Client: Which surface of the target does this binder cover?

Consultant: The target is a toxin from an Alphaproteobacteria bacterium, possibly one domain of it. The 94-residue minibinder pairs its second strand with the toxin's N-terminal strand and lays its first helix against the neighbouring helices. All structures and binding effects discussed here are predictions, not experimental observations.

Client: Here is the target sequence: MTKFNVIVSPRAKRDLKDIYAYTLQSWGEKKADSYLSNIKTSFLQLLDNPKIGRERLDVQSNLRSLHVEKHVIFYKINDSVIYVLGVLHCRMDVMNYFPSSRE

And the starting binder: EVVYVVSKNDEKAIKEFLELFFDEFGWYLFNVESEDSYIQITPFEDEDNRRIALYEYDEDNENDDPSKAKLLAYGELIDDGDGRYKIRFYIVEQ

Modelled complex:
């Protein structure tokens, strides 16, 4: 059985870097490292079960979301590939991050 | 070249393998010099062994051409034959 590949976009890398930097500045190295570990664990969950995240058709077609602590990983599944598009704080307006077709 | 011994529970062994792989190499997701590059995590699976690779390629890689992808890291979960699993990590281009 072929497992899914996970591709992390440059935007998602920037989101993750920003989260780490913010957490380090706000809560110190221990918290930042713990948060990083939780994010890594979430990527492991995607590798094991790509459909674990909730479908977000309310935002875009073929978009899914997976919660990790205070953030949400947004991704799509195409042709046995998981595309990680971004990582947003759960309090952020997802519609501002992913402009809908209404534009 | 890092070798670990994990429990003989297959489900737990796979989880520990992946956690250890990301502990060693997961920083590539957060601290890349090229902000325009993609990171690809590629698990390989055969019957009883688990393998995982980490690649980097920039957005100019039009196809998933392996010759244009940079292999960053590789890991194997190997059945050791004693009811235990062995983990090996390989660092490429470090």
């Amino acid at each position: 059985m072929t497992k899914f590949n996970v591709i992390v976009s440059p935007r998602a890398k920037r989101d993750l870097k920003d989260i780490y930097a913010y957490t380090l500045q706000s809560w110190g190295e221990k918290k930042a490292d713990s948060y990083l570990s939780n994010i890594k664990t979430s990527f492991l969950q995607l590798l094991d079960n790509p459909k674990i995240g909730r479908e977000r058709l309310d935002v875009q077609s073929n978009l899914r979301s997976l919660h990790v602590e205070k953030h949400v990983i947004f991704y799509k599944i195409n042709d046995s590939v998981i595309y990680v598009l971004g990582v947003l704080h759960c309090r952020m307006d997802v519609m501002n991050y992913f402009p809908s077709s209404r534009e | 070249e890092v070798v670990y011994v994990v429990s003989k529970n297959d489900e737990k062994a796979i989880k520990e393998f992946l956690e250890l792989f990301f502990d060693e190499f997961g920083w590539y997701l957060f601290n890349v010099e090229s902000e325009d590059s993609y990171i690809q995590i590629t698990p390989f699976e055969d019957e009883d062994n688990r393998r995982i690779a980490l690649y980097e390629y920039d957005e100019d890689n039009e196809n998933d051409d392996p010759s244009k992808a940079k292999l960053l890291a590789y890991g194997e979960l190997i059945d050791d034959g004693d009811g235990r699993y062995k983990i090996r990590f390989y660092i490429v281009e470090q």

Each step makes substitutions in the reference, the best binder so far. What comes of F22M with G26L?

Consultant: A predicted gain, so both enter the reference. In the binder's helix, M22 keeps the old packing against target K40, F43, L44 and L47, though a backbone hydrogen bond goes. L26 rests on target K40, which glycine hardly reached, and binder F25 now meets target V8 and F43. Fuller hydrophobic packing may explain the gain, but neither substitution is isolated.

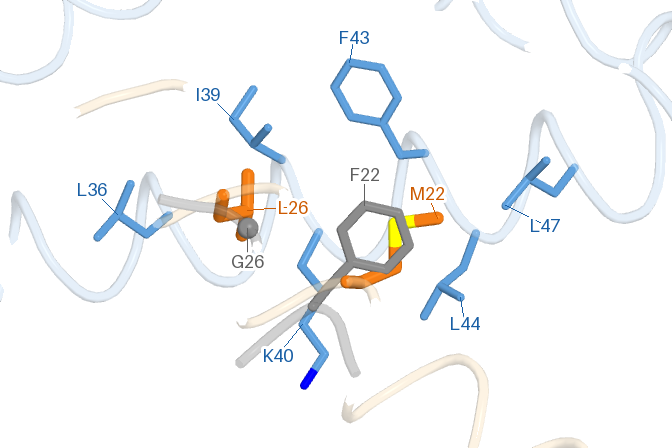
F22M and G26L near target K40, F43 and L44, with old side chains gray, new ones orange and target residues blue. Here and below, any dashes link polar atoms that lie close in one sampled model; a bond that most other predictions lack is treated as absent in the text.

Client: What about M22R, E33R and I39A?

Consultant: Predicted affinity decreases sharply, and the reference stays. No reliable bound arrangement emerges, so only the old contacts offer clues. Arginine brings charge to a largely hydrophobic patch, and alanine shrinks a strand residue paired with target V8. Either could hurt; binder E33 had no stable contact.

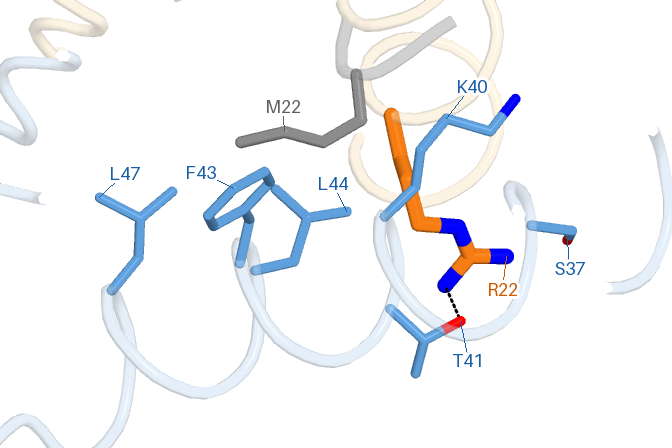
M22R with target K40, F43, L44 and L47.

Client: And L26M with P43F?

Consultant: Predicted affinity increases, and both carry forward. Binder M26 reaches target I39 and F43 as well as K40. The binder's new F43 forms a backbone hydrogen bond with target F4. Proline lacks an amide hydrogen, so replacing it plausibly lets the strand pairing extend.

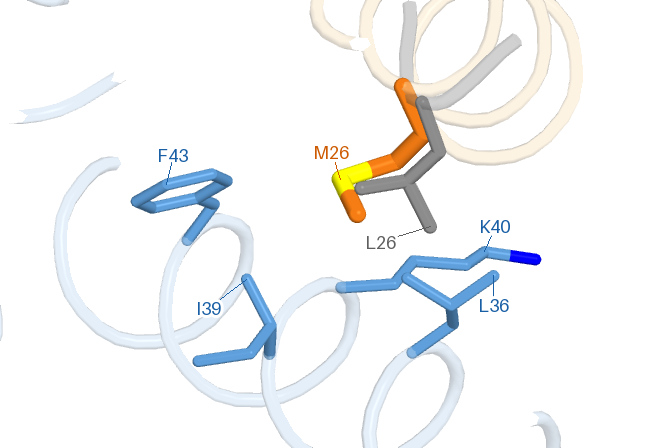
L26M beside target I39, K40 and F43.

Client: How do Q40M, Y57D and E59D fare?

Consultant: They bring a predicted loss and are dropped. Methionine still lies against target I7 but cannot reproduce glutamine's hydrogen bond to target N5. Binder D57 also gives up tyrosine's packing on I7. Either missing contact could matter, while position 59 has no lasting partner.

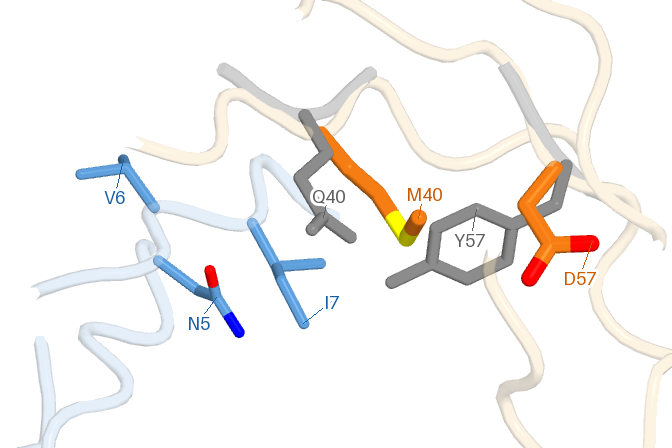
Q40M and Y57D near target N5, V6 and I7.

Client: What follows from F30M, V32S and F44V?

Consultant: A predicted gain, making a new reference. Binder M30 covers the same target residues as phenylalanine: L16, K17, Y20 and L36. In the loop, S32 hydrogen-bonds to target K13 and, through a backbone contact, K17, both of which valine only grazed. V44 adds target M1 to the contact with K3. The polar bonds may help, though the credit cannot be divided.

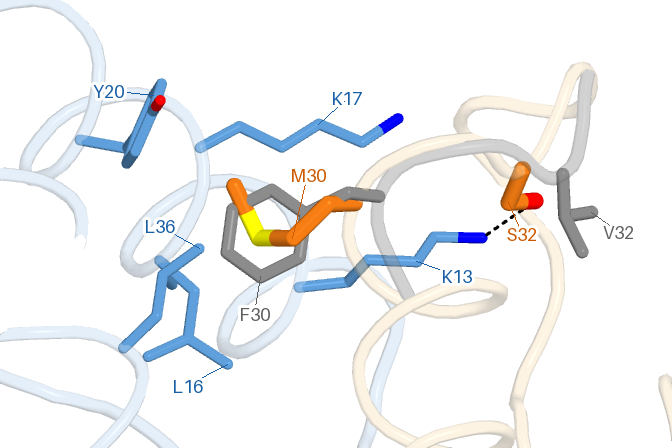
F30M and V32S with target K13, L16, K17, Y20 and L36.

Client: Take E35P, L54I and K86R.

Consultant: Predicted affinity is essentially unchanged, so the reference stands. Binder position 35 only brushes target P10 with either side chain, and positions 54 and 86 stay outside the interface.

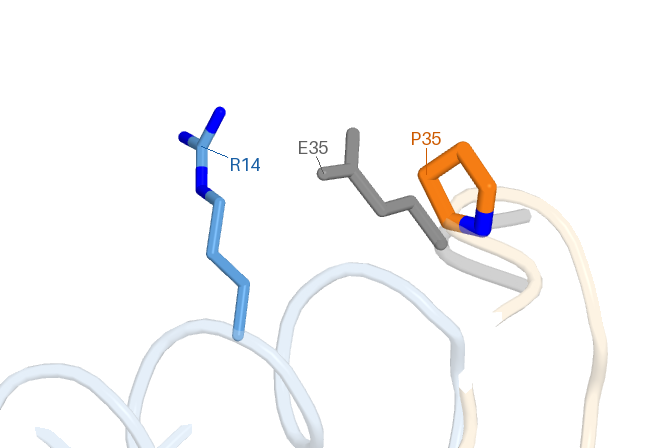
E35P near target R14.

Client: What do L18R, L29Y and E35Y do?

Consultant: They cause a large predicted loss and are discarded. Binder R18 gains a salt bridge to target D48, and position 35 remains marginal. However, Y29 loses leucine's packing on target V8 and K13, while binder F25 leaves target V6 and V8. Tyrosine may fit poorly where leucine sat, unsettling the helix's contacts.

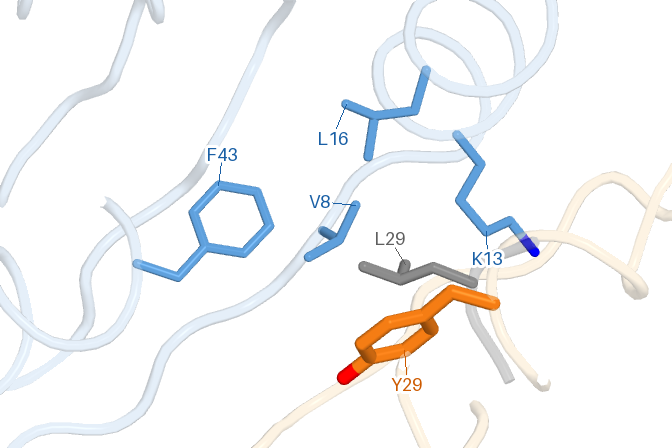
L29Y with target V8, K13, L16 and F43.

Client: And D36T, F43Y and E45T?

Consultant: No appreciable predicted change, and none is kept. Binder positions 43 and 45 still pair with target F4 and T2 through the backbone, which different side chains can support. Position 36 stays at the fringe.

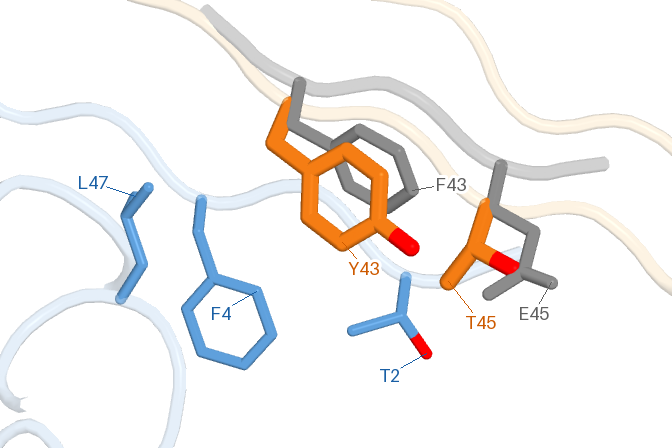
F43Y and E45T beside target T2, F4 and L47.

Client: How about E24A with E35P?

Consultant: The prediction stays level, leaving the reference in place. Neither glutamate had a firm hold on the target, and neither replacement acquires one.

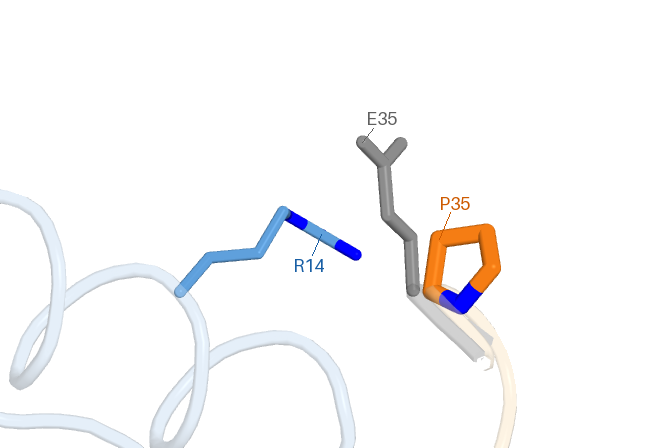
E35P alongside target R14.

Client: What happens with M22F and M30Q?

Consultant: Predicted affinity decreases, so both methionines stay. Binder F22 retains target K40 but loses F43, L44 and L47, and Q30 retains only target Y20. Phenylalanine covered that patch in the starting binder, so its fit seems to depend on its neighbours. Reduced packing at either position could be responsible.

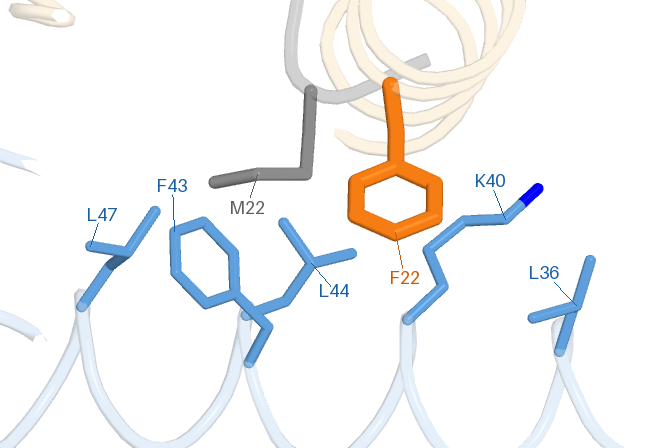
M22F with target K40, F43, L44 and L47.

Client: Consider L18F, D23S and L29R.

Consultant: That step gives a predicted loss and is set aside. Binder F18 settles on target L44 and L47, but binder M22 loses those same partners. S23 forfeits a salt bridge to target K40, and R29 no longer touches target V8 or K13. Arginine probably suits neither the nonpolar valine nor the positive lysine.

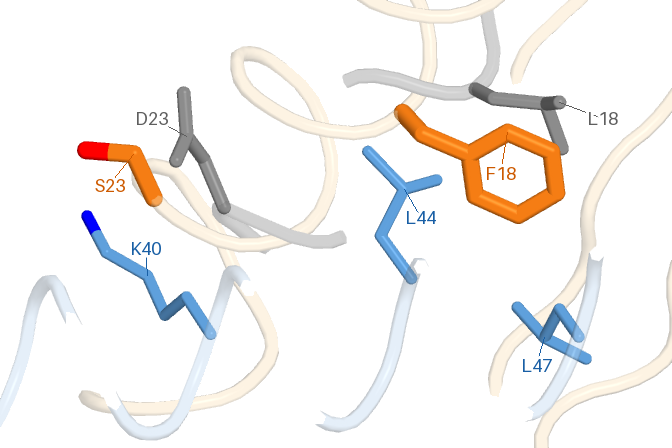
L18F and D23S near target K40, L44 and L47.

Client: What about D10Y, L18R and S34D?

Consultant: Predicted affinity increases, and all three join the reference. Where leucine only skimmed the target, R18 forms a salt bridge with target D48, this time with binder L29 intact. D34 preserves a backbone hydrogen bond to target K13, Y10 has no stable contact, and binder F43 gains packing on target L47. The charge pair is a plausible contributor, though not isolated.

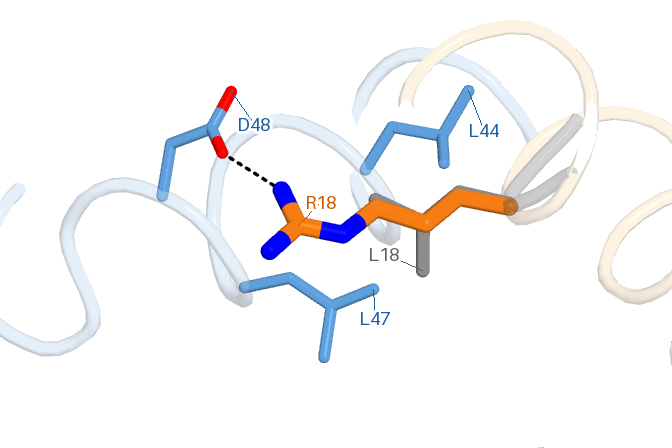
L18R beside target L44, L47 and D48.

Client: How do D23K, M26L and E62V compare?

Consultant: About even in predicted affinity, so they are not adopted. Binder K23 loses the salt bridge to target K40, L26 loses target I39, and V62 loses a faint contact with target Y83. Binder N63 gains a hydrogen bond to Y83, which may compensate, or the lost contacts may matter little.

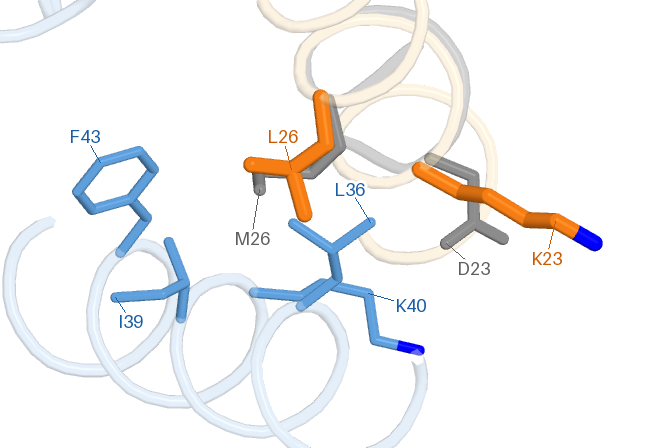
M26L and D23K with target I39, K40 and F43.

Client: And E16L with N61T?

Consultant: Neither a predicted gain nor a loss, and the reference holds. These binder positions have no consistent target partner before or after.

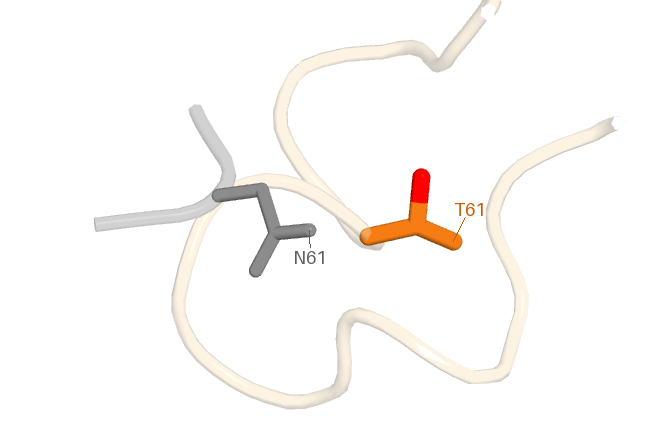
N61T, with the old binder laid onto the new pose and no target residue close enough to draw.

Client: What is the result of R18I, M30E and Y57I?

Consultant: Predicted affinity barely moves, and nothing carries forward. Binder I18 trades the salt bridge for packing on target F4. E30 keeps target Y20 and L36 but loses L16 and K17, while I57 drops a glancing contact with target I7. Binder L29 also switches from target K13 to F43. These changes may offset each other, but neither R18 nor M30 appears indispensable.

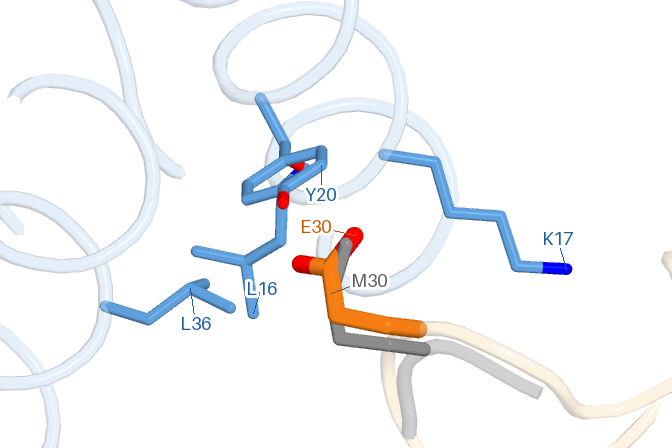
M30E near target L16, K17, Y20 and L36.

Client: What about D23K paired with E35P?

Consultant: Predicted affinity holds steady, as does the reference. Binder position 35 remains peripheral, and the salt bridge to target K40 disappears again. With no new contact to compensate, that bridge seems to contribute little, as is common for exposed charge pairs.

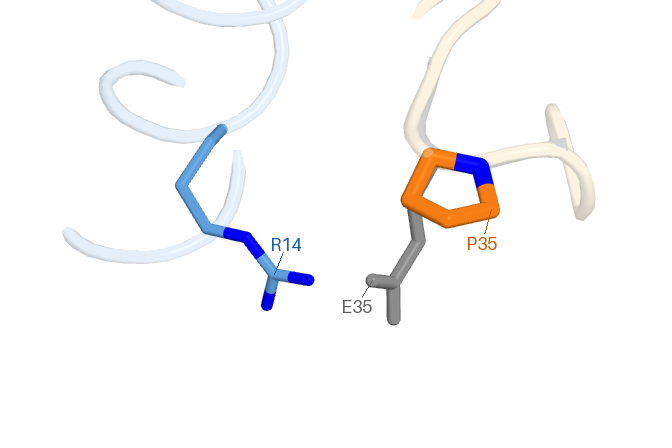
E35P shown with target R14.

Client: How do L29N and Y38R fare?

Consultant: The predicted loss is large, and both are rejected. Binder N29 keeps target K13 but loses V8, and R38 keeps target I7 and P10 but loses S9. Binder M26 also slips off target I39. These modest changes do not fully explain the size of the loss. Placing a polar amide at leucine's site may be costly, as may removing the aromatic ring.

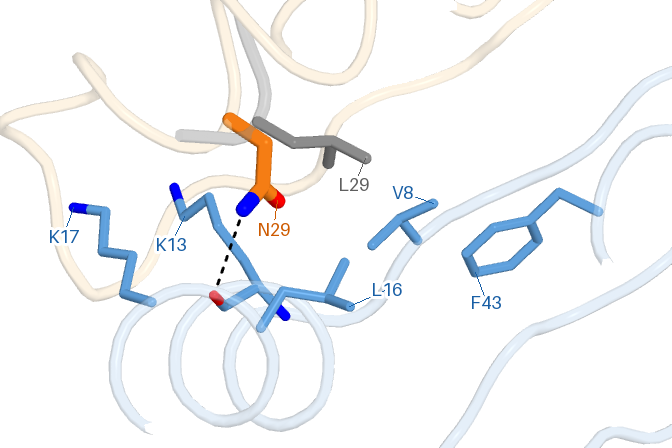
L29N with target V8, K13, L16 and F43.

Client: And M26L with D46G?

Consultant: Little predicted difference, so the reference is retained. Binder L26 still covers target K40 and F43 without I39, and G46 gives up target M1. Leucine has now twice stood in for methionine without evident cost, hinting that P43F mattered more in the earlier gain.

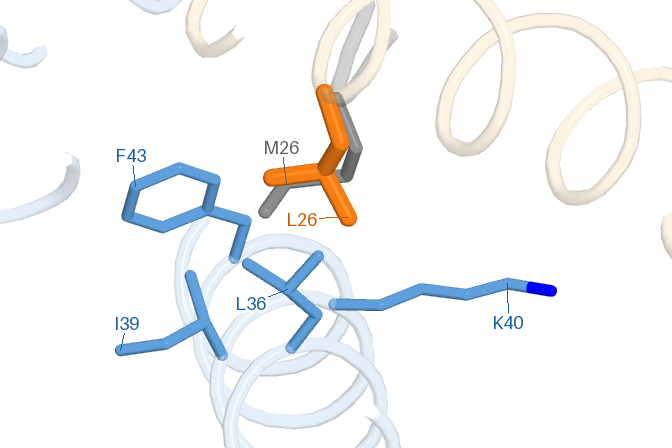
M26L beside target I39, K40 and F43.

Client: What comes of L29R, S37G and F43Y?

Consultant: Predicted affinity decreases steeply, and none is kept. The binder shifts: R29 loses leucine's contacts, and F25 leaves target V6, V8 and F43. G37 keeps only the backbone bond to target K13. Y43 finds hydrogen bonds to target K3 and D48 but stops pairing with F4. Because F43Y was tolerated earlier, suspicion falls more on L29R, with S37G possibly contributing.

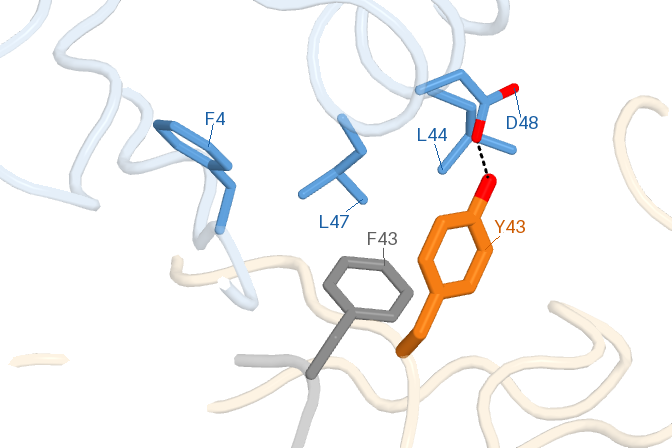
F43Y near target F4, L47 and D48.

Client: Which design is best overall?

Consultant: The reference carrying D10Y, L18R, F22M, G26M, F30M, V32S, S34D, P43F and F44V. It shows a large predicted gain over the start, and its interface is modelled with confidence.

Its sequence is: EVVYVVSKNYEKAIKEFRELFMDEFMWYLMNSEDEDSYIQITFVEDEDNRRIALYEYDEDNENDDPSKAKLLAYGELIDDGDGRYKIRFYIVEQ

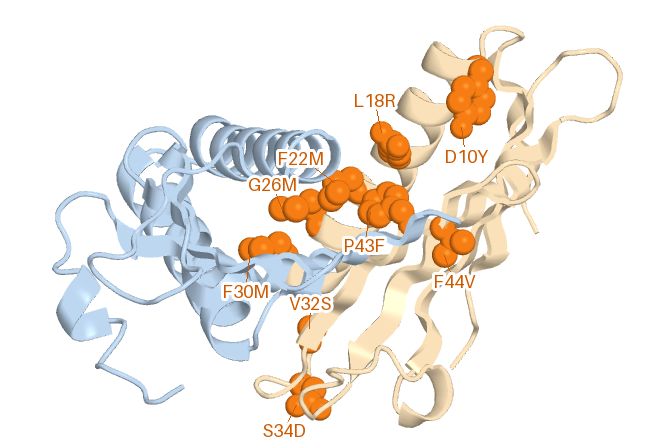
The whole final complex, with the target pale blue, the binder pale orange and side chains that differ from the start as orange spheres.

Client: So what does this target want from a binder?

Consultant: The predictions favor an extended strand pairing, with binder positions 39, 41, 43 and 45 bonded to the backbone of target V8, V6, F4 and T2. That argues against proline at 43. Along this strand, they support keeping an aromatic residue at 38 over target I7, S9 and P10, and a hydrogen-bonding side chain at 40 for target N5. In the preceding loop, small polar residues at 32 and 37 engage target K13.

In the binder's helix, they favor hydrophobic side chains: methionine at 22, phenylalanine at 25 and methionine or leucine at 26 around target F43, plus leucine at 29 against target V8. Every step replacing that leucine gives a predicted loss, although other substitutions always accompany it. Binder M30 and R18 fit their sites but seem replaceable, and positions 23 and 35 look tolerant. The predictions mainly argue against charged, polar or bulkier residues at 29, arginine at 22, and gaining peripheral contacts at the expense of the helix's central packing.